# Shaping an antibody against Burkholderia Immunity protein 22

A tryptophan in a surface loop marks this site on Immunity protein 22, part of a Burkholderia polymorphic toxin system. Other aromatic residues and several acidic side chains share the surface. The binder is an antibody Fv, with VH and VL each numbered sequentially.

Target sequence, possibly a single domain: MEKANKVSVWVGKFTDDDDLTDYIENAYDENGDSFNQFRDDTGIDWFDDGFREADMLQPDLSLRENLVGFSWIDSFADVLILQLEAMRSADDNGLILLYNFQYENAESVRPASRVRFVGTFDFQT

Starting design: VH: EVKLQQSGAELVKPGASVKLSCTASGFDSTFRYLHWVKQRPGQGLEWIGRINTRNGSTKYDPKFQGKATITVDMYSNIAYLRLTSLTSEDTAVYYCGRYQVPFPFDLWGAGTTVTVSS VL: DIELTQSPSSVPVTLGESVSISCRSSTSLQNPSGNNYLYWFLQRPGQSPQLLIYYATNLLSGVSDRFSGSGSGTDFTLRISRVEAGDFGVYYCLQYSEDSVTFGSGTKLEIK

Predicted complex (target, then binder):
């Protein structure tokens, strides 16, 4: 749900940037109804696309180097890195962030979900 | 303070190509999305396209496909706009600008003037 | 493609007066949470544009509260109270989404 100054973060396994993009972007059927694999996996009804950032993690870069360029990252990078080090597996090579969003559905996530919730953090603009 | 620094003015002949640059400088100078915008003399602003500075992926306004190519050198973190087959219609100021959630274009370069003259 | 039409194209204003500028979108810019993907910029003569208003109504930090944005869906207004010398230039609305970015046609605010 929308929550000012909160950023929610997920990790997952993706084959490349196109796979990640297809996972997080809306697709539309013939009736104009939207489909979004990330929303289906996480149980999120809707999120503001302008507040979503995502990217592949480069295996030859540190976590801090991989986080460079995400919006307002300096205000929460240290806490995020600690959490990622505690729970990220080697297979997790993609990162998804929702800004101004507090995730509350972690216990209802589908067993086949491609993503795992990392946590919600405070950020400062 | 973060600034976007753009390359200097260009005077070029019709049919040529030109490559403009935009570099973030200052403390904490990185970001993921950089945009290019065209403004002809006395005219409004036209969005050209944008690049994800991390992975090089681009998106263009259809009017600029085939005219403009946006690239980035990830080592130097310099973004480029290449314009080809120049005509008098390409005479304009070209701006770079950033996106940082939730603010589109909260930071702009000073612009690069390109003049196409025979 | 989304079109943004601004009116008027030019408006002469005396210092200290108030003025309103209109931006109309060809499609609704409102999202399910009620926010509108519309933004306002001022470009002063010889300068790069400056962001003033985000999400149609929110004042960017450091921007004078003489500026206010209103509207929803397809019809948006920027109001400038007690116009000062630094307010003259061209005002642009912008729609911004992952799929498209469009600037409005511009409204020139001129000294009367």
């Amino acid at each position: 749900m929308e929550k000012a100054n909160k950023v929610s973060v997920w990790v997952g396994k993706f084959t490349d940037d196109d796979d990640l993009t297809d996972y997080i972007e809306n697709a539309y059927d013939e009736n104009g109804d939207s489909f979004n694999q990330f929303r289906d996996d996480t149980g999120i009804d809707w999120f503001d696309d302008g507040f979503r950032e995502a990217d592949m993690l480069q295996p030859d870069l540190s976590l801090r180097e991989n986080l460079v360029g995400f919006s307002w990252i300096d205000s929460f990078a240290d806490v995020l890195i600690l959490q990622l080090e505690a729970m990220r597996s080697a297979d997790d090579n993609g990162l998804i962030l929702l800004y101004n969003f507090q995730y509350e559905n972690a216990e209802s996530v589908r067993p086949a979900s491609r993503v795992r919730f990392v946590g919600t953090f405070d950020f400062q603009t | 303070e973060v600034k976007l620094q753009q390359s200097g003015a260009e005077l070029v002949k019709p049919g040529a190509s030109v490559k403009l640059s935009c570099t973030a400088s200052g403390f904490d100078s990185t970001f993921r999305y950089l945009h290019w915008v065209k403004q002809r003399p006395g005219q409004g602003l036209e969005w050209i396209g944008r690049i994800n500075t991390r992975n090089g992926s681009t998106k263009y306004d259809p009017k600029f496909q085939g005219k403009a190519t946006i690239t980035v050198d990830m080592y130097s973190n310099i973004a480029y706009l290449r314009l080809t087959s120049l005509t008098s219609e390409d005479t304009a100021v070209y701006y770079c600008g950033r996106y940082q959630v939730p603010f589109p274009f909260d930071l702009w370069g000073a612009g690069t003037t390109v003049t196409v003259s025979s | 493609d989304i079109e943004l039409t601004q009116s008027p194209s030019s408006v002469p204003v005396t210092l200290g007066e108030s003025v309103s500028i209109s931006c109309r979108s060809s499609t609704s810019l409102q999202n399910p949470s009620g926010n509108n993907y519309l933004y306002w910029f001022l470009q002063r003569p010889g300068q790069s544009p400056q962001l003033l208003i985000y999400y149609a109504t929110n004042l960017l930090s450091g921007v004078s509260d003489r500026f206010s944005g209103s509207g929803s869906g397809t019809d948006f207004t920027l109001r400038i109270s007690r116009v000062e010398a630094g307010d003259f230039g061209v005002y642009y609305c912008l729609q911004y989404s992952e799929d498209s970015v469009t600037f409005g046609s511009g409204t020139k605010l001129e000294i009367k």

All structures and binding effects here are computed, not measured. Each variant is compared with the parent, the best design up to that point.

## Variant 1

Problem: What does VH Gln100Lys + Val101His do in CDR-H3?

Solution: The modelled interface deteriorates sharply. In the parent, both residues lie against target Ser71. Gln100 also meets target Trp72, while Val101 nestles among target Phe51, Glu53 and Tyr99 and hydrogen-bonds through its backbone to Ser71 and Trp72. The variant cannot be placed reliably. Histidine may crowd valine's niche, but either swap could be responsible.

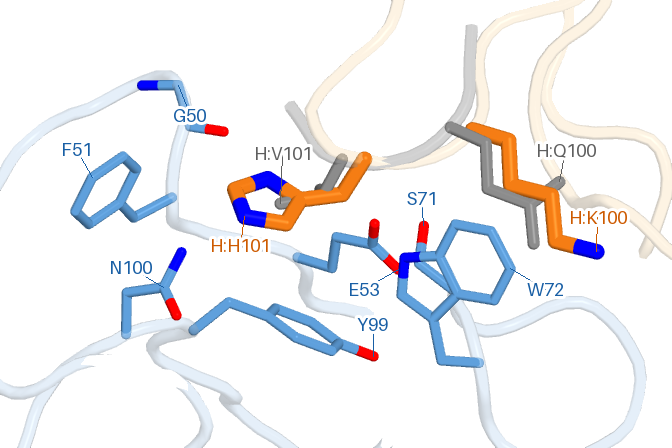
VH Gln100Lys + Val101His near target Phe51, Ser71 and Trp72, with old side chains gray, new ones orange and target residues blue. Dashes in these pictures mark polar contacts in a single prediction; some don't hold up in repeat predictions, and the text doesn't count them.

## Variant 2

Problem: How does VH Thr30Phe fare in CDR-H1?

Solution: Computed binding goes up, and this becomes the parent. Threonine rests against target Val68, whereas the larger phenylalanine only grazes Val68 and Gly69. These contacts do not explain the gain.

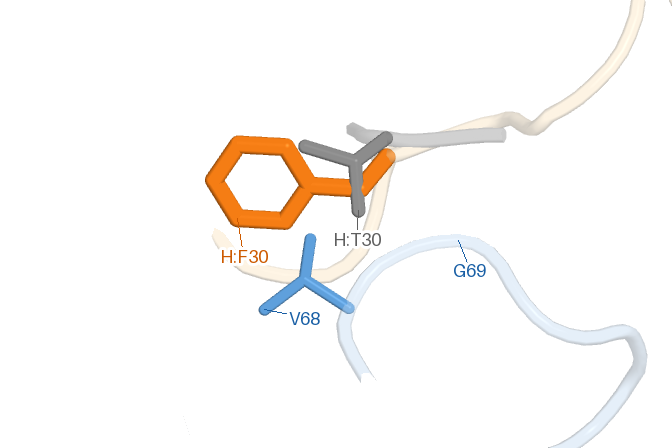
VH Thr30Phe beside target Val68 and Gly69.

## Variant 3

Problem: What follows from VH Arg32His + Arg54His + Asp106Trp, one swap in each VH CDR?

Solution: Predicted affinity decreases. Arg32 gives up its salt bridge to target Asp55, and Arg54 its hydrogen bonds to target Asn66. The binder repositions, with His32 against target Glu53, His54 against target Asp17 and Trp106 against target Trp72. Shorter, mostly neutral histidines plausibly suit this acidic patch less well, though no swap is isolated.

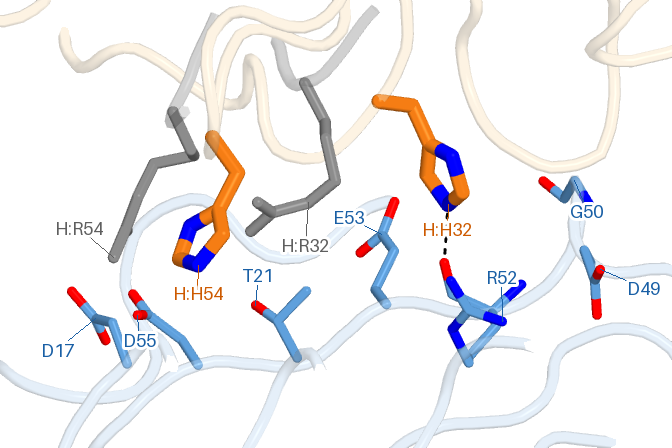
VH Arg32His + Arg54His near target Asp17, Glu53 and Asp55, with the old binder overlaid on the new pose.

## Variant 4

Problem: What is the effect of VH Phe103Val in CDR-H3?

Solution: The swap is predicted to weaken binding. Valine still touches target Trp72, but the binder moves and VH Arg32 loses contacts with target Asp55, Val68 and Gly69. A broad aromatic ring probably seats the loop against tryptophan better than a small branched group.

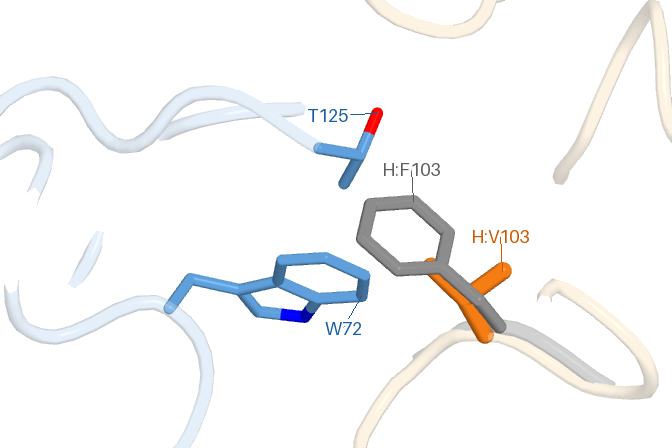
VH Phe103Val near target Trp72 and Thr125, with the old binder overlaid on the new pose.

## Variant 5

Problem: How does VH Asp28Ser + Phe30Ile compare in CDR-H1?

Solution: Computed binding holds level, so the parent stays. Serine removes a negative charge near target Asp74 but hardly reaches that residue, and isoleucine settles against target Val68. Both changes look chemically sensible, yet together they bring no clear gain.

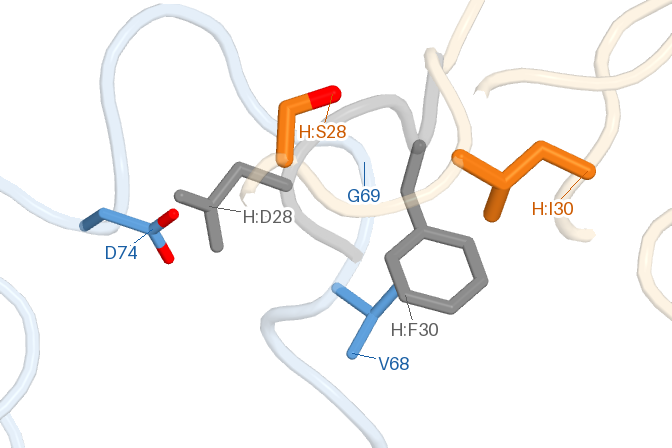
VH Asp28Ser + Phe30Ile near target Val68, Gly69 and Asp74.

## Variant 6

Problem: What happens with VL Asn35Phe in CDR-L1?

Solution: This variant comes out behind in the prediction. Asparagine only brushes target Glu2. Phenylalanine presses against it, and nearby VL Asn31 loses its hydrogen bond to target Asp48. A nonpolar ring seems a poor neighbour for these carboxylates.

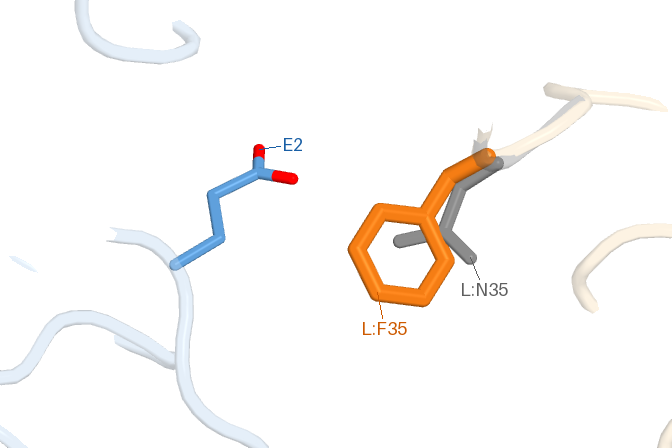
VL Asn35Phe beside target Glu2, with the old binder overlaid on the new pose.

## Variant 7

Problem: What does VH Phe30Leu change in CDR-H1?

Solution: Predicted affinity is essentially unchanged, and phenylalanine stays. Where the ring skims target Val68 and Gly69, leucine skims only Gly69. Together with variant 5, this suggests that the position accepts several sizeable hydrophobic side chains.

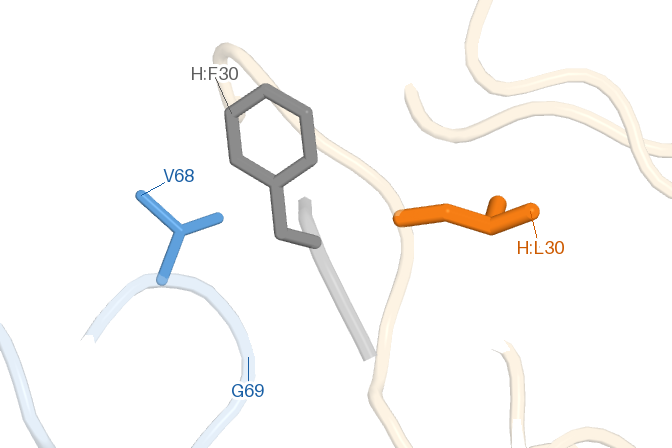
VH Phe30Leu near target Val68 and Gly69.

## Variant 8

Problem: What comes of VH Arg32Gly in CDR-H1?

Solution: The prediction is about even, and the parent is kept. Glycine retains neither arginine's salt bridge to target Asp55 nor its contacts along Val68 to Phe70. The binder shifts, VH Arg54 leaves target Asn66, and VL Ser33 and Asn35 engage target Glu2. These new contacts may compensate, so a well-connected residue is not necessarily essential.

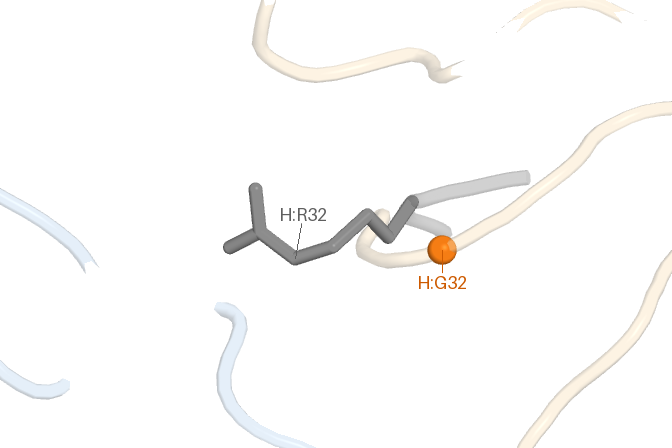
VH Arg32Gly, with the old binder overlaid on the new pose and no target residue close enough to draw.

## Variant 9

Problem: How does VH Asn55Asp + VH Val101Gly + VL Asn31Leu fare across CDR-H2, CDR-H3 and CDR-L1?

Solution: Computed binding goes down. The new aspartate places a negative charge near the target's own Asp55. Gly101 keeps the backbone hydrogen bonds to target Ser71 and Trp72 but vacates the niche beside Phe51 and Tyr99. Leu31 loses asparagine's contact with target Trp46 and hydrogen bond to Asp48. Any of these could contribute.

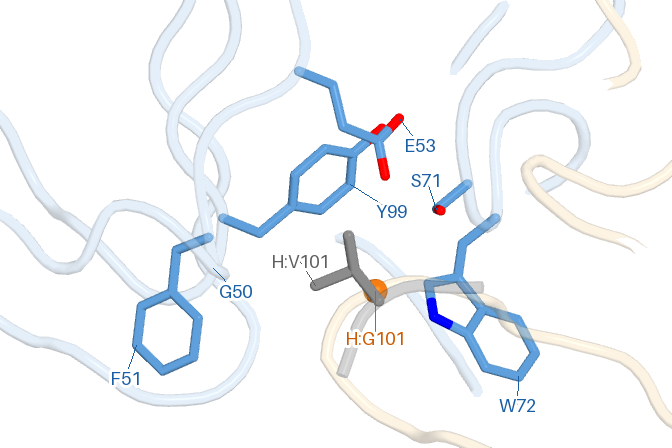
VH Val101Gly near target Phe51, Ser71, Trp72 and Tyr99.

## Variant 10

Problem: What does VH Arg54Thr + VL Tyr37Ser do in CDR-H2 and CDR-L1?

Solution: The modelled interface deteriorates. Thr54 hydrogen-bonds to target Asp55 but loses arginine's bonds to Asn66. Tyr37 lies against target Asp48 and hydrogen-bonds to it, whereas serine makes no lasting contact. Both replacements are polar but probably too short, and their effects cannot be separated.

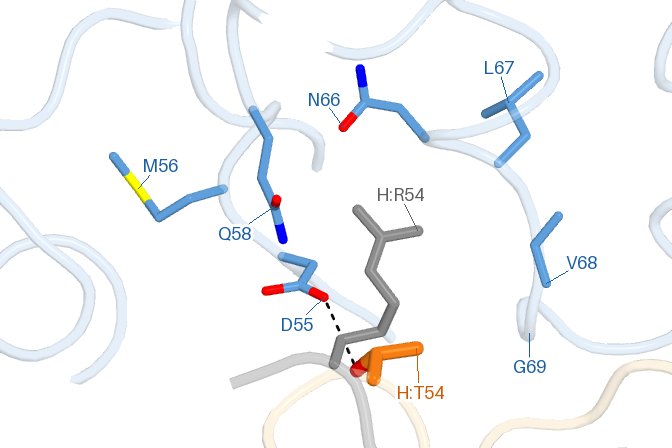
VH Arg54Thr near target Asp55 and Asn66.

## Variant 11

Problem: How does VH Phe31Ile + VL Tyr55Lys compare in CDR-H1 and CDR-L2?

Solution: The pair is predicted to weaken binding. Ile31 loses a faint contact with target Gly69. Lys55 stays against target Phe51 and replaces tyrosine's hydrogen bond to Asp48 with salt bridges to Asp48 and Glu2, while VL Asn31 loses its bond to Asp48. Lysine may compete for that carboxylate, though the VH swap could also be the cause.

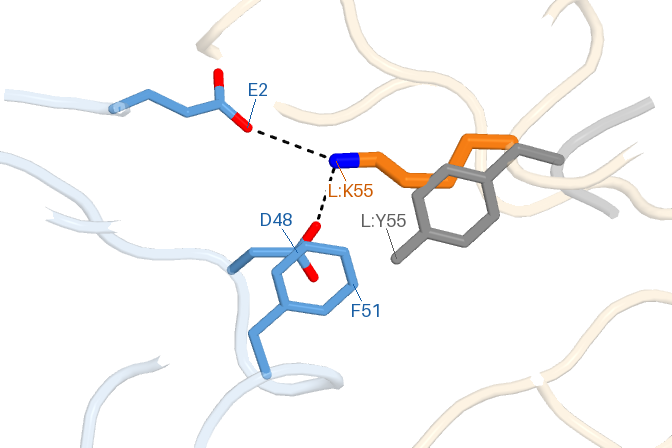
VL Tyr55Lys near target Glu2, Asp48 and Phe51.

## Variant 12

Problem: What is the effect of VH Asp28Thr in CDR-H1?

Solution: Predicted affinity increases, giving a new parent. The like-charge pairing with target Asp74 disappears. Threonine itself makes little contact, but neighbouring VH Ser29 now hydrogen-bonds to Asp74, and VH Arg32 moves toward target Glu53. Relief of repulsion probably helps. Since serine brings no gain in variant 5, threonine's branched shape or the residue at VH position 30 may matter too.

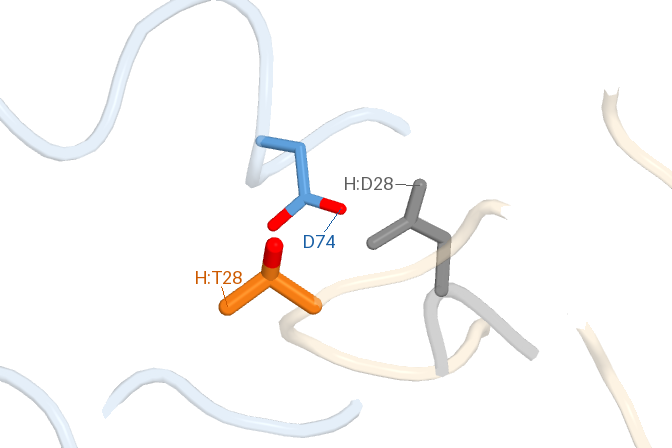
VH Asp28Thr beside target Asp74.

## Variant 13

Problem: What follows from VH Phe103Tyr + VL Ser33Gly in CDR-H3 and CDR-L1?

Solution: The pair comes out ahead in the prediction and is carried forward. Tyrosine keeps an aromatic ring against target Trp72, although the contact with Thr125 lapses. Glycine largely withdraws from target Trp46, and VL Asn31 gains contact there. Removing the serine side chain may let the loop settle, but neither swap can claim the gain alone.

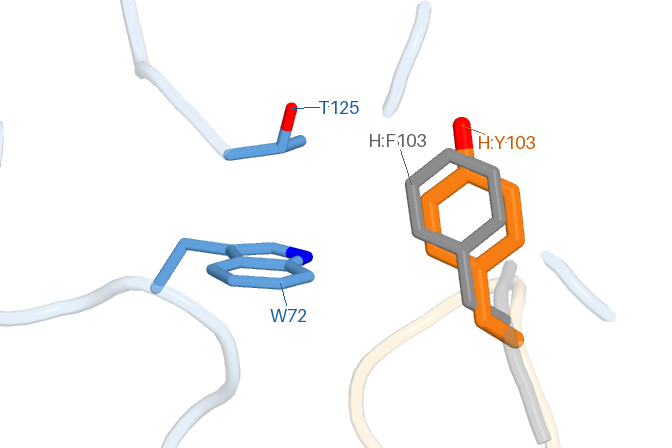
VH Phe103Tyr near target Trp72 and Thr125.

## Variant 14

Problem: How does VH Phe105Leu + VL Tyr55Leu + VL Ser97Thr fare across CDR-H3, CDR-L2 and CDR-L3?

Solution: The modelled interface improves, and these swaps are kept. By now Tyr55 only rests against target Phe51, a nonpolar contact that leucine preserves. VL Tyr37 gains contact with target Gly50. The other swapped positions have no stable target contact before or after, so any contribution from them is probably indirect. The contacts do not single out a cause.

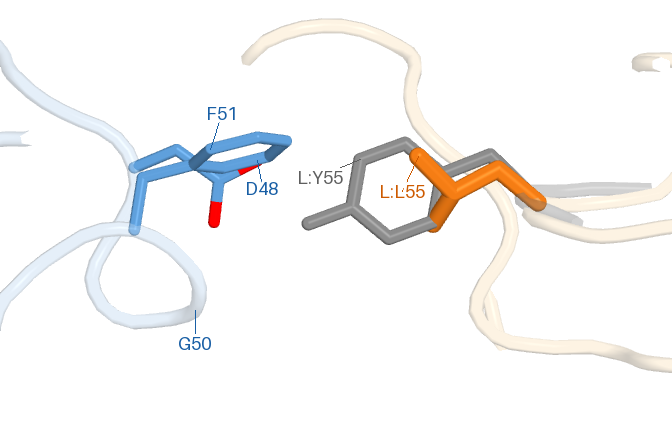
VL Tyr55Leu near target Asp48, Gly50 and Phe51.

## The resulting design

Variant 14 is the best overall, with a confidently modelled interface and predicted binding far stronger than at the start. It carries VH Asp28Thr + Thr30Phe + Phe103Tyr + Phe105Leu and VL Ser33Gly + Tyr55Leu + Ser97Thr.

Final design: VH: EVKLQQSGAELVKPGASVKLSCTASGFTSFFRYLHWVKQRPGQGLEWIGRINTRNGSTKYDPKFQGKATITVDMYSNIAYLRLTSLTSEDTAVYYCGRYQVPYPLDLWGAGTTVTVSS VL: DIELTQSPSSVPVTLGESVSISCRSSTSLQNPGGNNYLYWFLQRPGQSPQLLIYLATNLLSGVSDRFSGSGSGTDFTLRISRVEAGDFGVYYCLQYTEDSVTFGSGTKLEIK

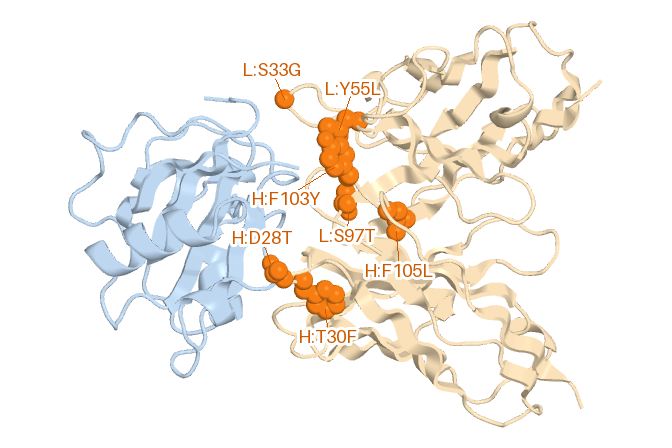
The whole final complex, with the target pale blue, the binder pale orange and side chains that differ from the start as orange spheres.

## What this target wants

The predictions favor a CDR-H3 fitted against target Phe51, Ser71 and Trp72. That means keeping VH Gln100, a compact hydrophobic Val101 with its backbone hydrogen bonds, and an aromatic ring at VH 103.

Around the acidic residues, they favor hydrogen-bond donors. VH Thr28 and Ser29 meet target Asp74, and VL Asn31, Asn35 and Tyr37 meet target Asp48. The long, positive VH Arg54 reaches target Asp55 and the nearby backbone. VH Arg32 pairs with target Glu53 and Asp55, though it appears replaceable. Hydrophobic side chains suit VH 30, near target Val68, and VL 55, against target Phe51.

The predictions argue against negative charges facing target Asp55 or Asp74, valine at VH 103 and phenylalanine at VL 35. Combinations that alter VH Val101 or Arg54 also fall behind, and added salt bridges alone do not ensure stronger predicted binding.